Designing an antibody Fv against a Desulfonatronospira response regulator receiver protein

Target sequence: MTTSQVLFISTEDHDEQVQNMLVDYGVQVTKISSMQELKEPETKGEYSIVFLDLDLPCVSNNSIYWLRKMTGQAWIIGLSSKRYHPELKESMRSDIFAVLGKPAHSRELQYCLHSLFDLQDG

Starting Fv, with each chain numbered sequentially: VH: EVQLVESGGGLMRPGGSLKLSCAASGFTFSDYEMSWVRQTPEKRLEWVAYISDDGEDIYYADTEKGRFTISRDNAKNTLYLQLSSLKIEDTAMYYCVRLLYAVLLLEYWGQGTSVTVSS VL: DIKMTQSPSSMYASLGERVTFTCKASQDISGHLSWFQQRPGKSPKTLIYRAKFKHDGVPSRFSGSGSGQDYSLTISSLEYEDMGVYFCLQHYDEPYTFGGGTKLELK

Here is the predicted structure of the unmutated complex.
């Protein structure tokens, strides 16, 4: 039985609420500041969930596509200061499971986590 | 407990106007996006409009007509739908719906308020 | 606009039977689909979101599946309270559109 691997890609500390809720799921959490760090051996690998800060300048449909490929098709949850991302429409349809605010609304976060971890158990 | 109570429906003639209200209780109204969904007499469901939690983002299913206006008053925990230039095809049960925005979940539906438009 | 087709418009089934509802999209909607139940005289109630995830409080006998253009809702063992009309909704592209519904009645 493998421990689920969760990745945060963010330069900010807004992820504390998410990490607190993850404690109940017994997962391993890795935090990096950019997608480029995934090239490093210690961070390279398969992840179940990626929390991606959509406010990062490198974020695009292409970089999100490669992020999923490099992480073993991880489910992506966006973290965003903005409600509307027309530049990411392709990713919203195909690669991003949900987008949460900063700070995340606790009930939305709960639903996302329950859905994704229940899927892994089943 | 979450409650959504619609009101303001009635019998109208074509060309009339009507303002629907939805009183929300049992949750922090200002944290949630809201929608109006209607059900025609033929039982077809149609998404009418939605509004963000702070009221800044609004979308209408039929933007070309400009006949409906969604709004909210977070201080009064109330969602509104202004119906103008009513047509017979606007006859429907109108439901107030609370959204879980991140996953576009239509989580809770009110009991509805009936609008009938006939000559 | 994306058209959602539900067939048949009504069906009959017996208590304890496995029942499957289908919903076909006019294009690939990549799992952006919800299922709703409307019992007689009641407002709609969400059962499934994102094709396969159960909303809180939905009985375990309900499950959703499908991908691309073709989606299904299954009741593993029909109970009396499951009578009503079942709708699907796509939220892949605006305007978001519902299927026409399938009415389920006891045999």
């Amino acid at each position: 039985m493998t421990t689920s691997q969760v990745l945060f890609i963010s330069t900010e500390d807004h992820d504390e609420q998410v990490q607190n809720m993850l404690v109940d799921y017994g997962v391993q959490v890795t935090k990096i500041s950019s997608m480029q760090e995934l090239k490093e051996p210690e961070t390279k690998g398969e992840y179940s969930i990626v929390f991606l800060d959509l406010d990062l300048p490198c974020v695009s449909n292409n970089s999100i596509y490669w992020l999923r490929k490099m992480t073993g098709q991880a489910w992506i949850i966006g973290l965003s200061s903005k409600r509307y991302h027309p530049e990411l429409k392709e990713s919203m349809r195909s690669d991003i499971f949900a987008v949460l605010g900063k700070p995340a609304h606790s009930r939305e976060l709960q639903y996302c986590l329950h859905s994704l971890f229940d899927l892994q158990d089943g | 407990e979450v409650q959504l109570v619609e009101s303001g429906g009635g019998l109208m003639r074509p060309g009339g106007s009507l303002k629907l209200s939805c009183a929300a209780s049992g949750f922090t109204f200002s944290d949630y996006e809201m929608s109006w969904v209607r059900q025609t007499p033929e039982k077809r469901l149609e998404w009418v409009a939605y509004i963000s939690d702070d009221g800044e983002d609004i979308y209408y299913a039929d933007t070309e007509k400009g006949r409906f206006t969604i709004s909210r008053d977070n201080a009064k925990n109330t969602l509104y739908l202004q119906l103008s230039s009513l047509k017979i095809e606007d006859t429907a049960m109108y439901y107030c719906v609370r959204l879980l925005y991140a996953v576009l979940l239509l989580e809770y539906w009110g009991q509805g308020t009936s609008v009938t438009v006939s000559s | 606009d994306i058209k959602m087709t539900q067939s048949p418009s009504s069906m009959y089934a017996s208590l304890g039977e496995r029942v499957t509802f289908t919903c076909k999209a006019s294009q690939d909607i990549s799992g952006h689909l919800s299922w709703f139940q409307q019992r007689p005289g009641k407002s709609p109630k969400t059962l499934i979101y994102r094709a396969k995830f159960k909303h809180d409080g939905v009985p375990s006998r309900f499950s959703g599946s499908g991908s691309g253009q073709d989606y299904s809702l299954t009741i593993s063992s029909l109970e009396y309270e499951d009578m009503g009309v079942y709708f699907c909704l796509q939220h892949y592209d605006e305007p978001y559109t519902f299927g026409g519904g399938t009415k389920l009645e006891l045999k």

All structures and binding effects described here were computed, and none was measured.

Step 1. The starting design received H:D31N, H:L100D, L:Y49R and L:H55F (H: and L: mark the binder's heavy and light chains; target residues have no prefix). H:D31 had grazed H105, and H:L100 had packed against R107, E108 and Y111. L:Y49 had rested on Y111 and hydrogen-bonded to S115, while L:H55 had hydrogen-bonded to Y111. Predicted binding was far weaker, and no reliable complex emerged. Putting two charges beside the Y111 ring may have been costly, though no replacement could be singled out.

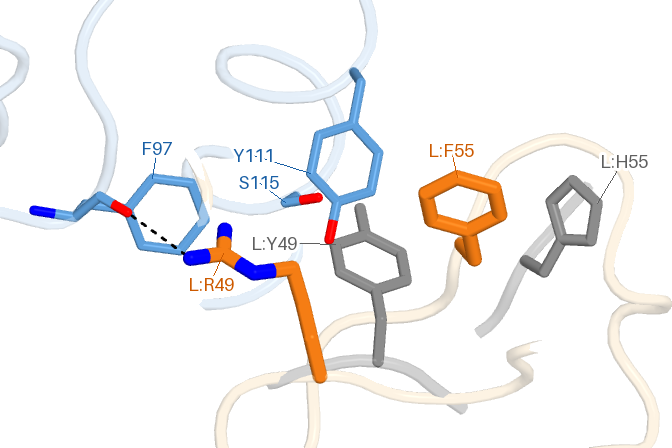
L:Y49R and L:H55F near F97, Y111 and S115, with old side chains in gray, new ones in orange and target residues in blue. Throughout, dashed lines are the polar contacts of just the one model drawn; only those that persist from model to model count as bonds in the text.

Step 2. H:D31E lengthened an acidic side chain in CDR-H1 that had only brushed H105. Predicted binding was essentially unchanged, so the starting design remained the running best. The glutamate made equally little contact, suggesting that side-chain length mattered little here.

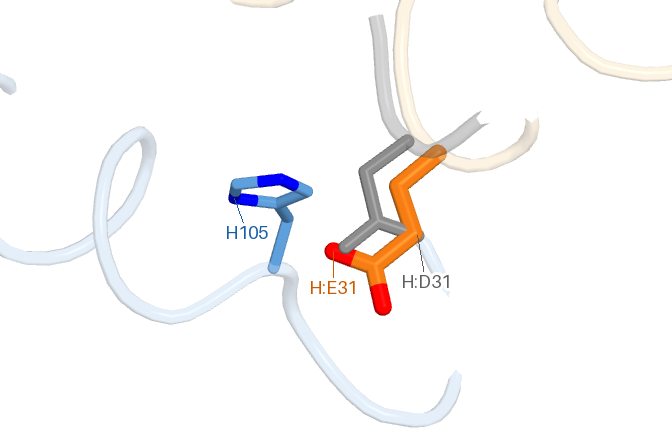
H:D31E beside H105.

Step 3. L:Y49H replaced the framework tyrosine that had packed on Y111 and hydrogen-bonded to S115. The change was computed to be favorable and entered the running best. Histidine gave up the S115 bond but both packed against Y111 and hydrogen-bonded to it. H:V103 also gained packing on Y111, while L:H55 lost its hydrogen bond and L:D56 its packing there. A smaller ring with polar nitrogens probably fitted this tyrosine more closely.

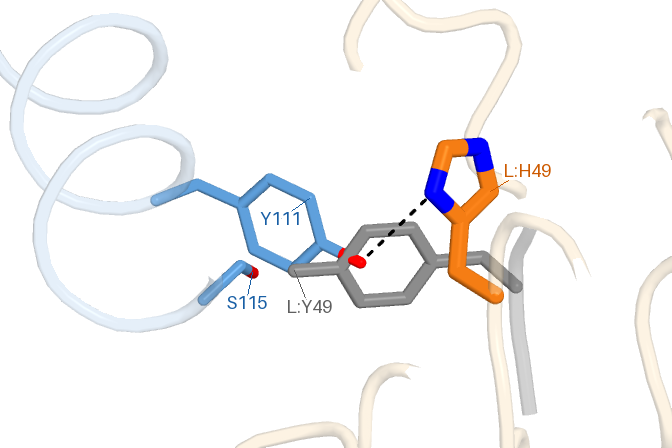
L:Y49H with Y111 and S115.

Step 4. In CDR-H2, H:D57H replaced an aspartate that had lain against R83 and formed a salt bridge with it. This was expected to reduce affinity and was not kept. The histidine packed on Y84 instead, a ring contact that apparently did not make up for the lost charge pair in this setting.

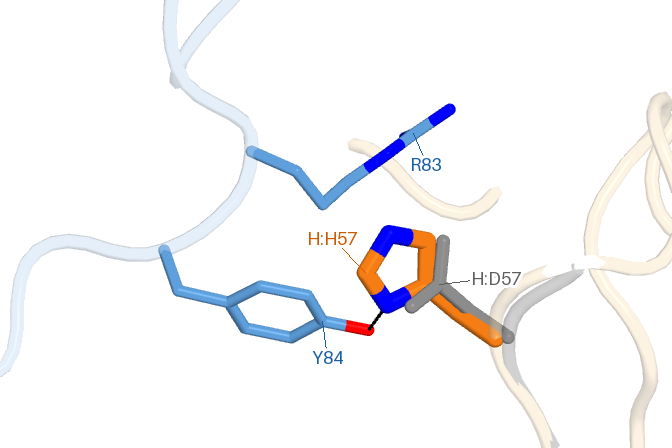
H:D57H with R83 and Y84.

Step 5. H:E33R, H:A102I, H:V103M and L:D93R were made together. H:E33 and L:D93 had formed salt bridges with R83 and R93, respectively. H:A102 had touched E108 and bonded to it through its backbone, and H:V103 had packed on A98 and Y111. The calculation strongly disfavored the set, which gave no dependable pose. Two charge reversals facing arginines offered a likely explanation, although the larger CDR-H3 side chains could also have crowded the interface.

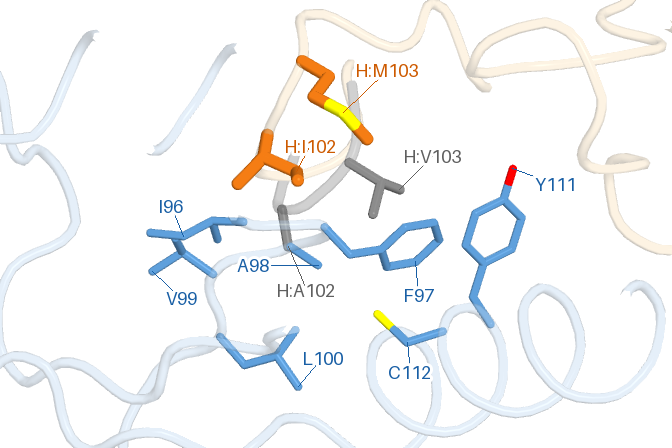
H:A102I and H:V103M near target residues I96 to L100, Y111 and C112.

Step 6. L:R50I replaced a CDR-L2 arginine that had packed against F97 and hydrogen-bonded to its backbone. Predicted binding was greatly reduced, and the variant could not be placed with confidence. Isoleucine is hydrophobic, but its short, branched side chain donates no hydrogen bond. The site probably needed both arginine's reach and its polar tip.

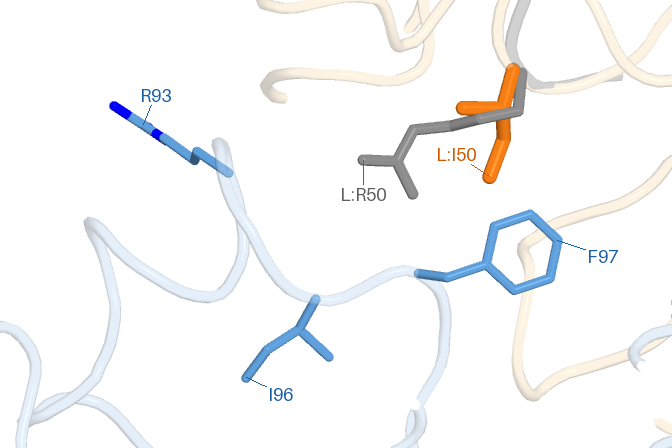
L:R50I near R93, I96 and F97.

Step 7. H:E107M exchanged the CDR-H3 glutamate that had paired with target R107 for an uncharged residue. This was computed to be highly unfavorable. Methionine found no stable partner, and the binder shifted. H:D57 and H:Y101 gained packing on Y84, and H:L104 on F97, but H:D31 lost its backbone bond to H105 and H:Y32 left H105 and R107. The salt bridge had probably anchored this side of the interface, perhaps also offsetting the nearby positive charge of H:R98.

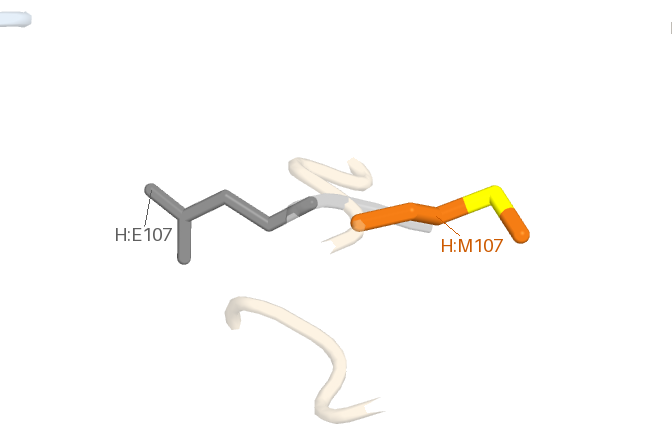
H:E107M, with the earlier binder superimposed on the new pose and no target residue near enough to draw.

Step 8. The replacements were H:L100Y, H:V103Y, L:F53Y and L:D56N. H:L100 had contacted R107, E108 and Y111, and H:V103 had contacted A98 and Y111. L:F53 had nestled among W75, F97, S115, L116 and L119, while L:D56 had paired with R107. Much weaker binding was predicted, with no trustworthy pose. Added bulk near Y111, a hydroxyl in a mostly nonpolar patch and a lost salt bridge were all plausible, inseparable causes.

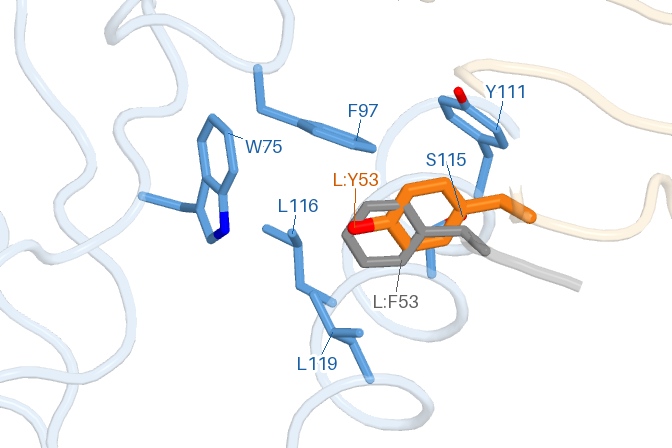
L:F53Y among W75, F97, Y111, S115, L116 and L119.

Step 9. This step combined H:Y32S, H:L100I, L:H32Y and L:F53R. H:Y32 had rested on H105 and R107, and L:H32 had hydrogen-bonded to the R93 backbone. H:L100 had packed on R107, E108 and Y111, and L:F53 on the patch around F97. The combination was expected to reduce affinity sharply, and its pose was unresolved. Shrinking H:Y32 and bringing a charge into the hydrophobic patch may both have hurt, but neither was tested alone.

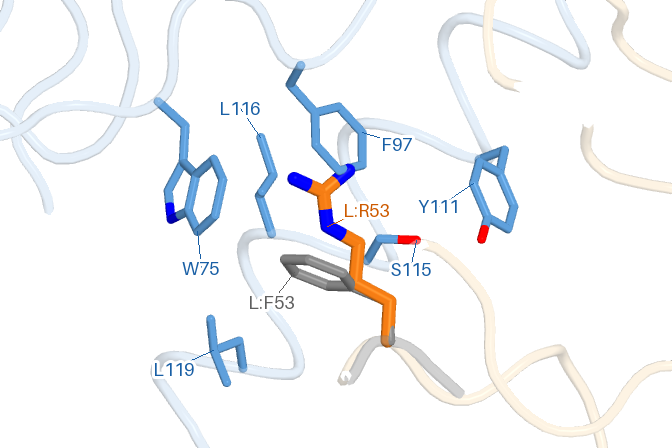
L:F53R, with the variant superimposed on the earlier pose, near W75, F97, L116 and L119.

Step 10. H:R98Y, H:L100Q, L:S30G and L:D93E came next. H:R98 had sat near the like-charged R107, and H:L100 against R107, E108 and Y111. L:S30 had skimmed R93, with which L:D93 had formed a salt bridge. Predicted binding was much weaker. The pose moved, and of the new residues only L:E93 held a steady contact, preserving the bridge to R93. A few contacts formed elsewhere, but H:E33 lost R83 and H:Y32 lost R107. Losing the leucine's packing may have outweighed any relief of charge repulsion.

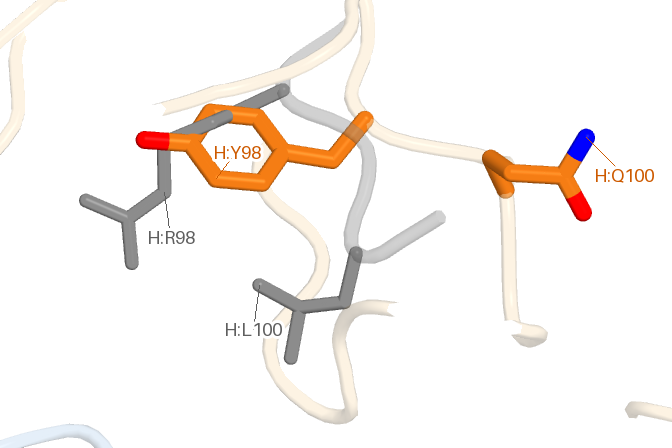
H:L100Q and H:R98Y, with the earlier binder superimposed on the new pose and no target residue within drawing range.

Step 11. The running best still carried only L:Y49H when L:H55Y replaced a CDR-L2 histidine that now made just glancing contact with R107 and Y111. Predicted binding was improved, and the replacement was carried forward. The tyrosine packed on Y111, its larger ring presumably spanning a gap that histidine had left.

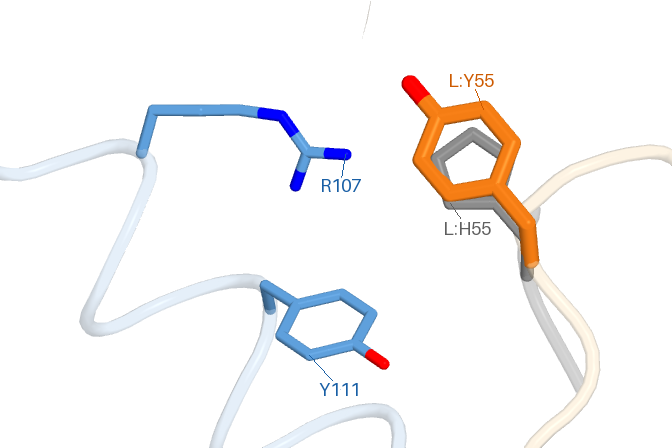
L:H55Y with R107 and Y111.

Step 12. H:Y101F removed the hydroxyl from a CDR-H3 tyrosine that had packed on R83 and bonded through its backbone to E108. The calculation disfavored it, leaving the running best as it was. The backbone bond survived, but both this ring and H:D57 lost their packing on R83. H:D53 gained a salt bridge to R83, while H:E33 came close to the like-charged E108. With these neighbors, the hydroxyl may have helped position R83.

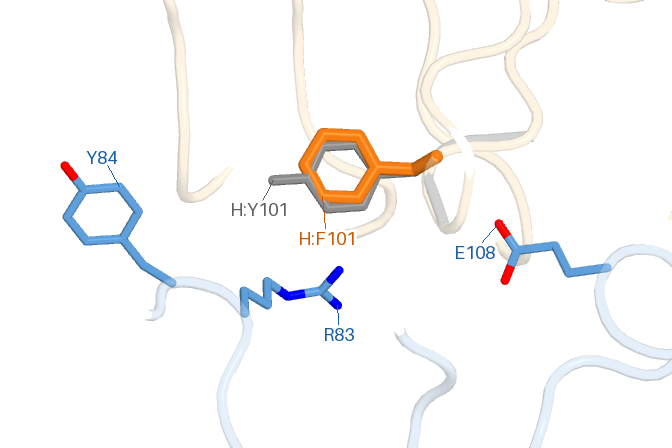
H:Y101F with R83, Y84 and E108.

Step 13. H:E33D, H:D57H, H:Y101F and L:Y92G were introduced together. H:E33 and H:D57 had both formed salt bridges with R83. H:Y101 had packed on R83 and bonded to E108, and L:Y92 had packed against and hydrogen-bonded to R93. Predicted binding was stronger, and all four joined the running best. H:D33 kept its bridge, H:F101 kept its backbone bond, and both H:H57 and H:F101 packed on R83 and Y84. L:G92 scarcely reached R93, but L:D28 gained a backbone hydrogen bond to it. Since H:D57H and H:Y101F had each been disfavored alone, their effects seemed to depend on context. The shorter acid may have let both rings settle around R83, though no single replacement could be credited.

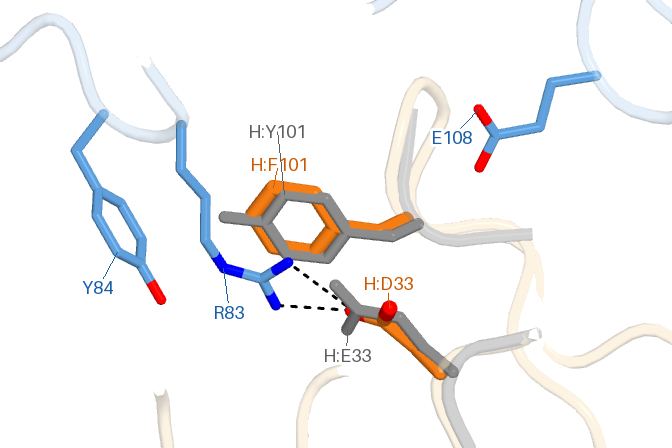
H:Y101F and H:E33D with R83, Y84 and E108.

Step 14. L:G92E put an acid in place of the CDR-L3 glycine that had hardly contacted R93. This was computed to be strongly unfavorable and was dropped. The glutamate packed on R93 and formed a salt bridge, but L:D93 lost its own bridge, and the bond between the backbones of H:A102 and V99 disappeared. The new acid probably competed for an arginine that already had a partner.

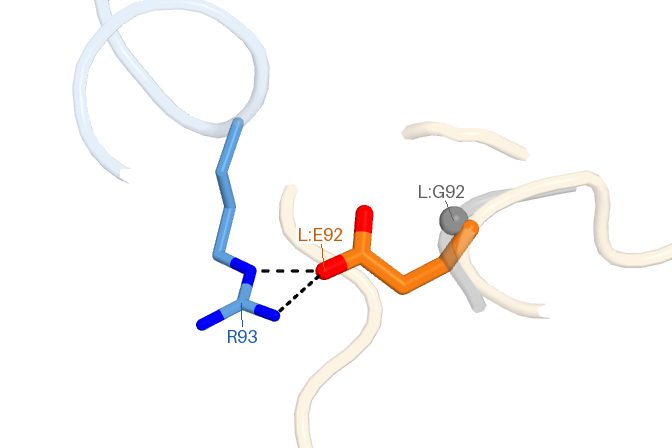
L:G92E beside R93.

Step 15. H:L105F substituted an aromatic ring for a CDR-H3 leucine that had packed on Y111. The calculation pointed to far weaker binding and yielded no credible pose, so the replacement was discarded. With several binder residues already surrounding Y111, there may have been no room for the larger, stiffer side chain.

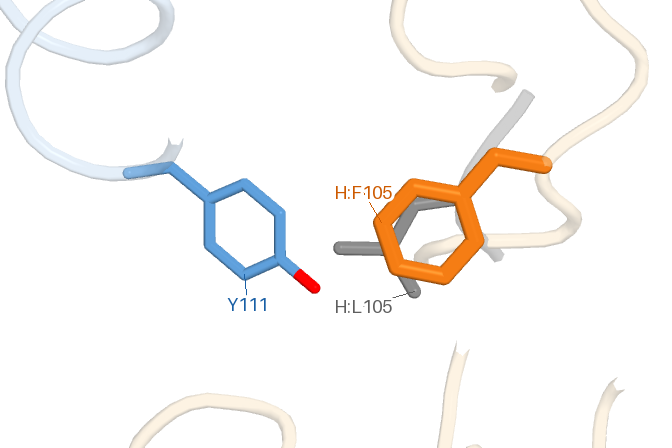
H:L105F beside Y111.

The best design overall came from step 13 and carried H:E33D, H:D57H, H:Y101F, L:Y49H, L:H55Y and L:Y92G. Its interface was modelled with confidence, and its predicted binding was far stronger than that of the starting design.

Final sequence: VH: EVQLVESGGGLMRPGGSLKLSCAASGFTFSDYDMSWVRQTPEKRLEWVAYISDDGEHIYYADTEKGRFTISRDNAKNTLYLQLSSLKIEDTAMYYCVRLLFAVLLLEYWGQGTSVTVSS VL: DIKMTQSPSSMYASLGERVTFTCKASQDISGHLSWFQQRPGKSPKTLIHRAKFKYDGVPSRFSGSGSGQDYSLTISSLEYEDMGVYFCLQHGDEPYTFGGGTKLELK

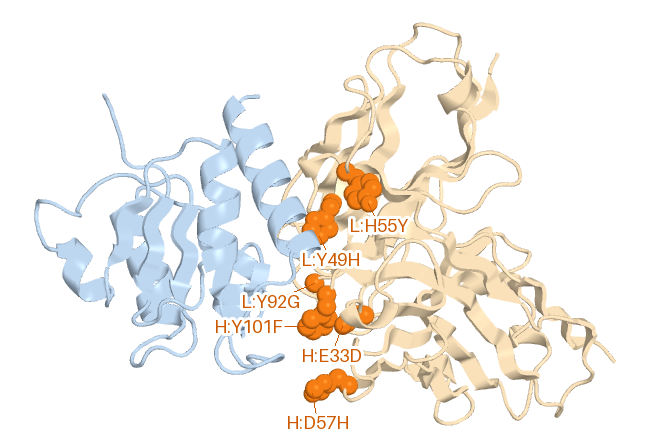
The final complex, with the target in pale blue, the binder in pale orange and side chains that differ from the start as orange spheres.

The predictions favored a binder that enclosed Y111 with rings at L:H49 and L:Y55 and modest aliphatic side chains at H:L100, H:V103 and H:L105. They favored acids facing the target's arginines: H:E107 and L:D56 at R107, H:D33 at R83, and L:D93 at R93. Around F97, the preferred arrangement had a long hydrogen-bond donor at L:R50 and a nonpolar ring at L:F53, although the latter was only varied alongside other replacements. Rings at H:H57 and H:F101 suited R83 and Y84 only as part of the step 13 combination, and the backbones of H:F101 and H:A102 held E108 and V99. The calculations argued against removing the charge at H:E107, making L:R50 short and nonpolar, enlarging H:L105, or adding a competing acid at L:G92.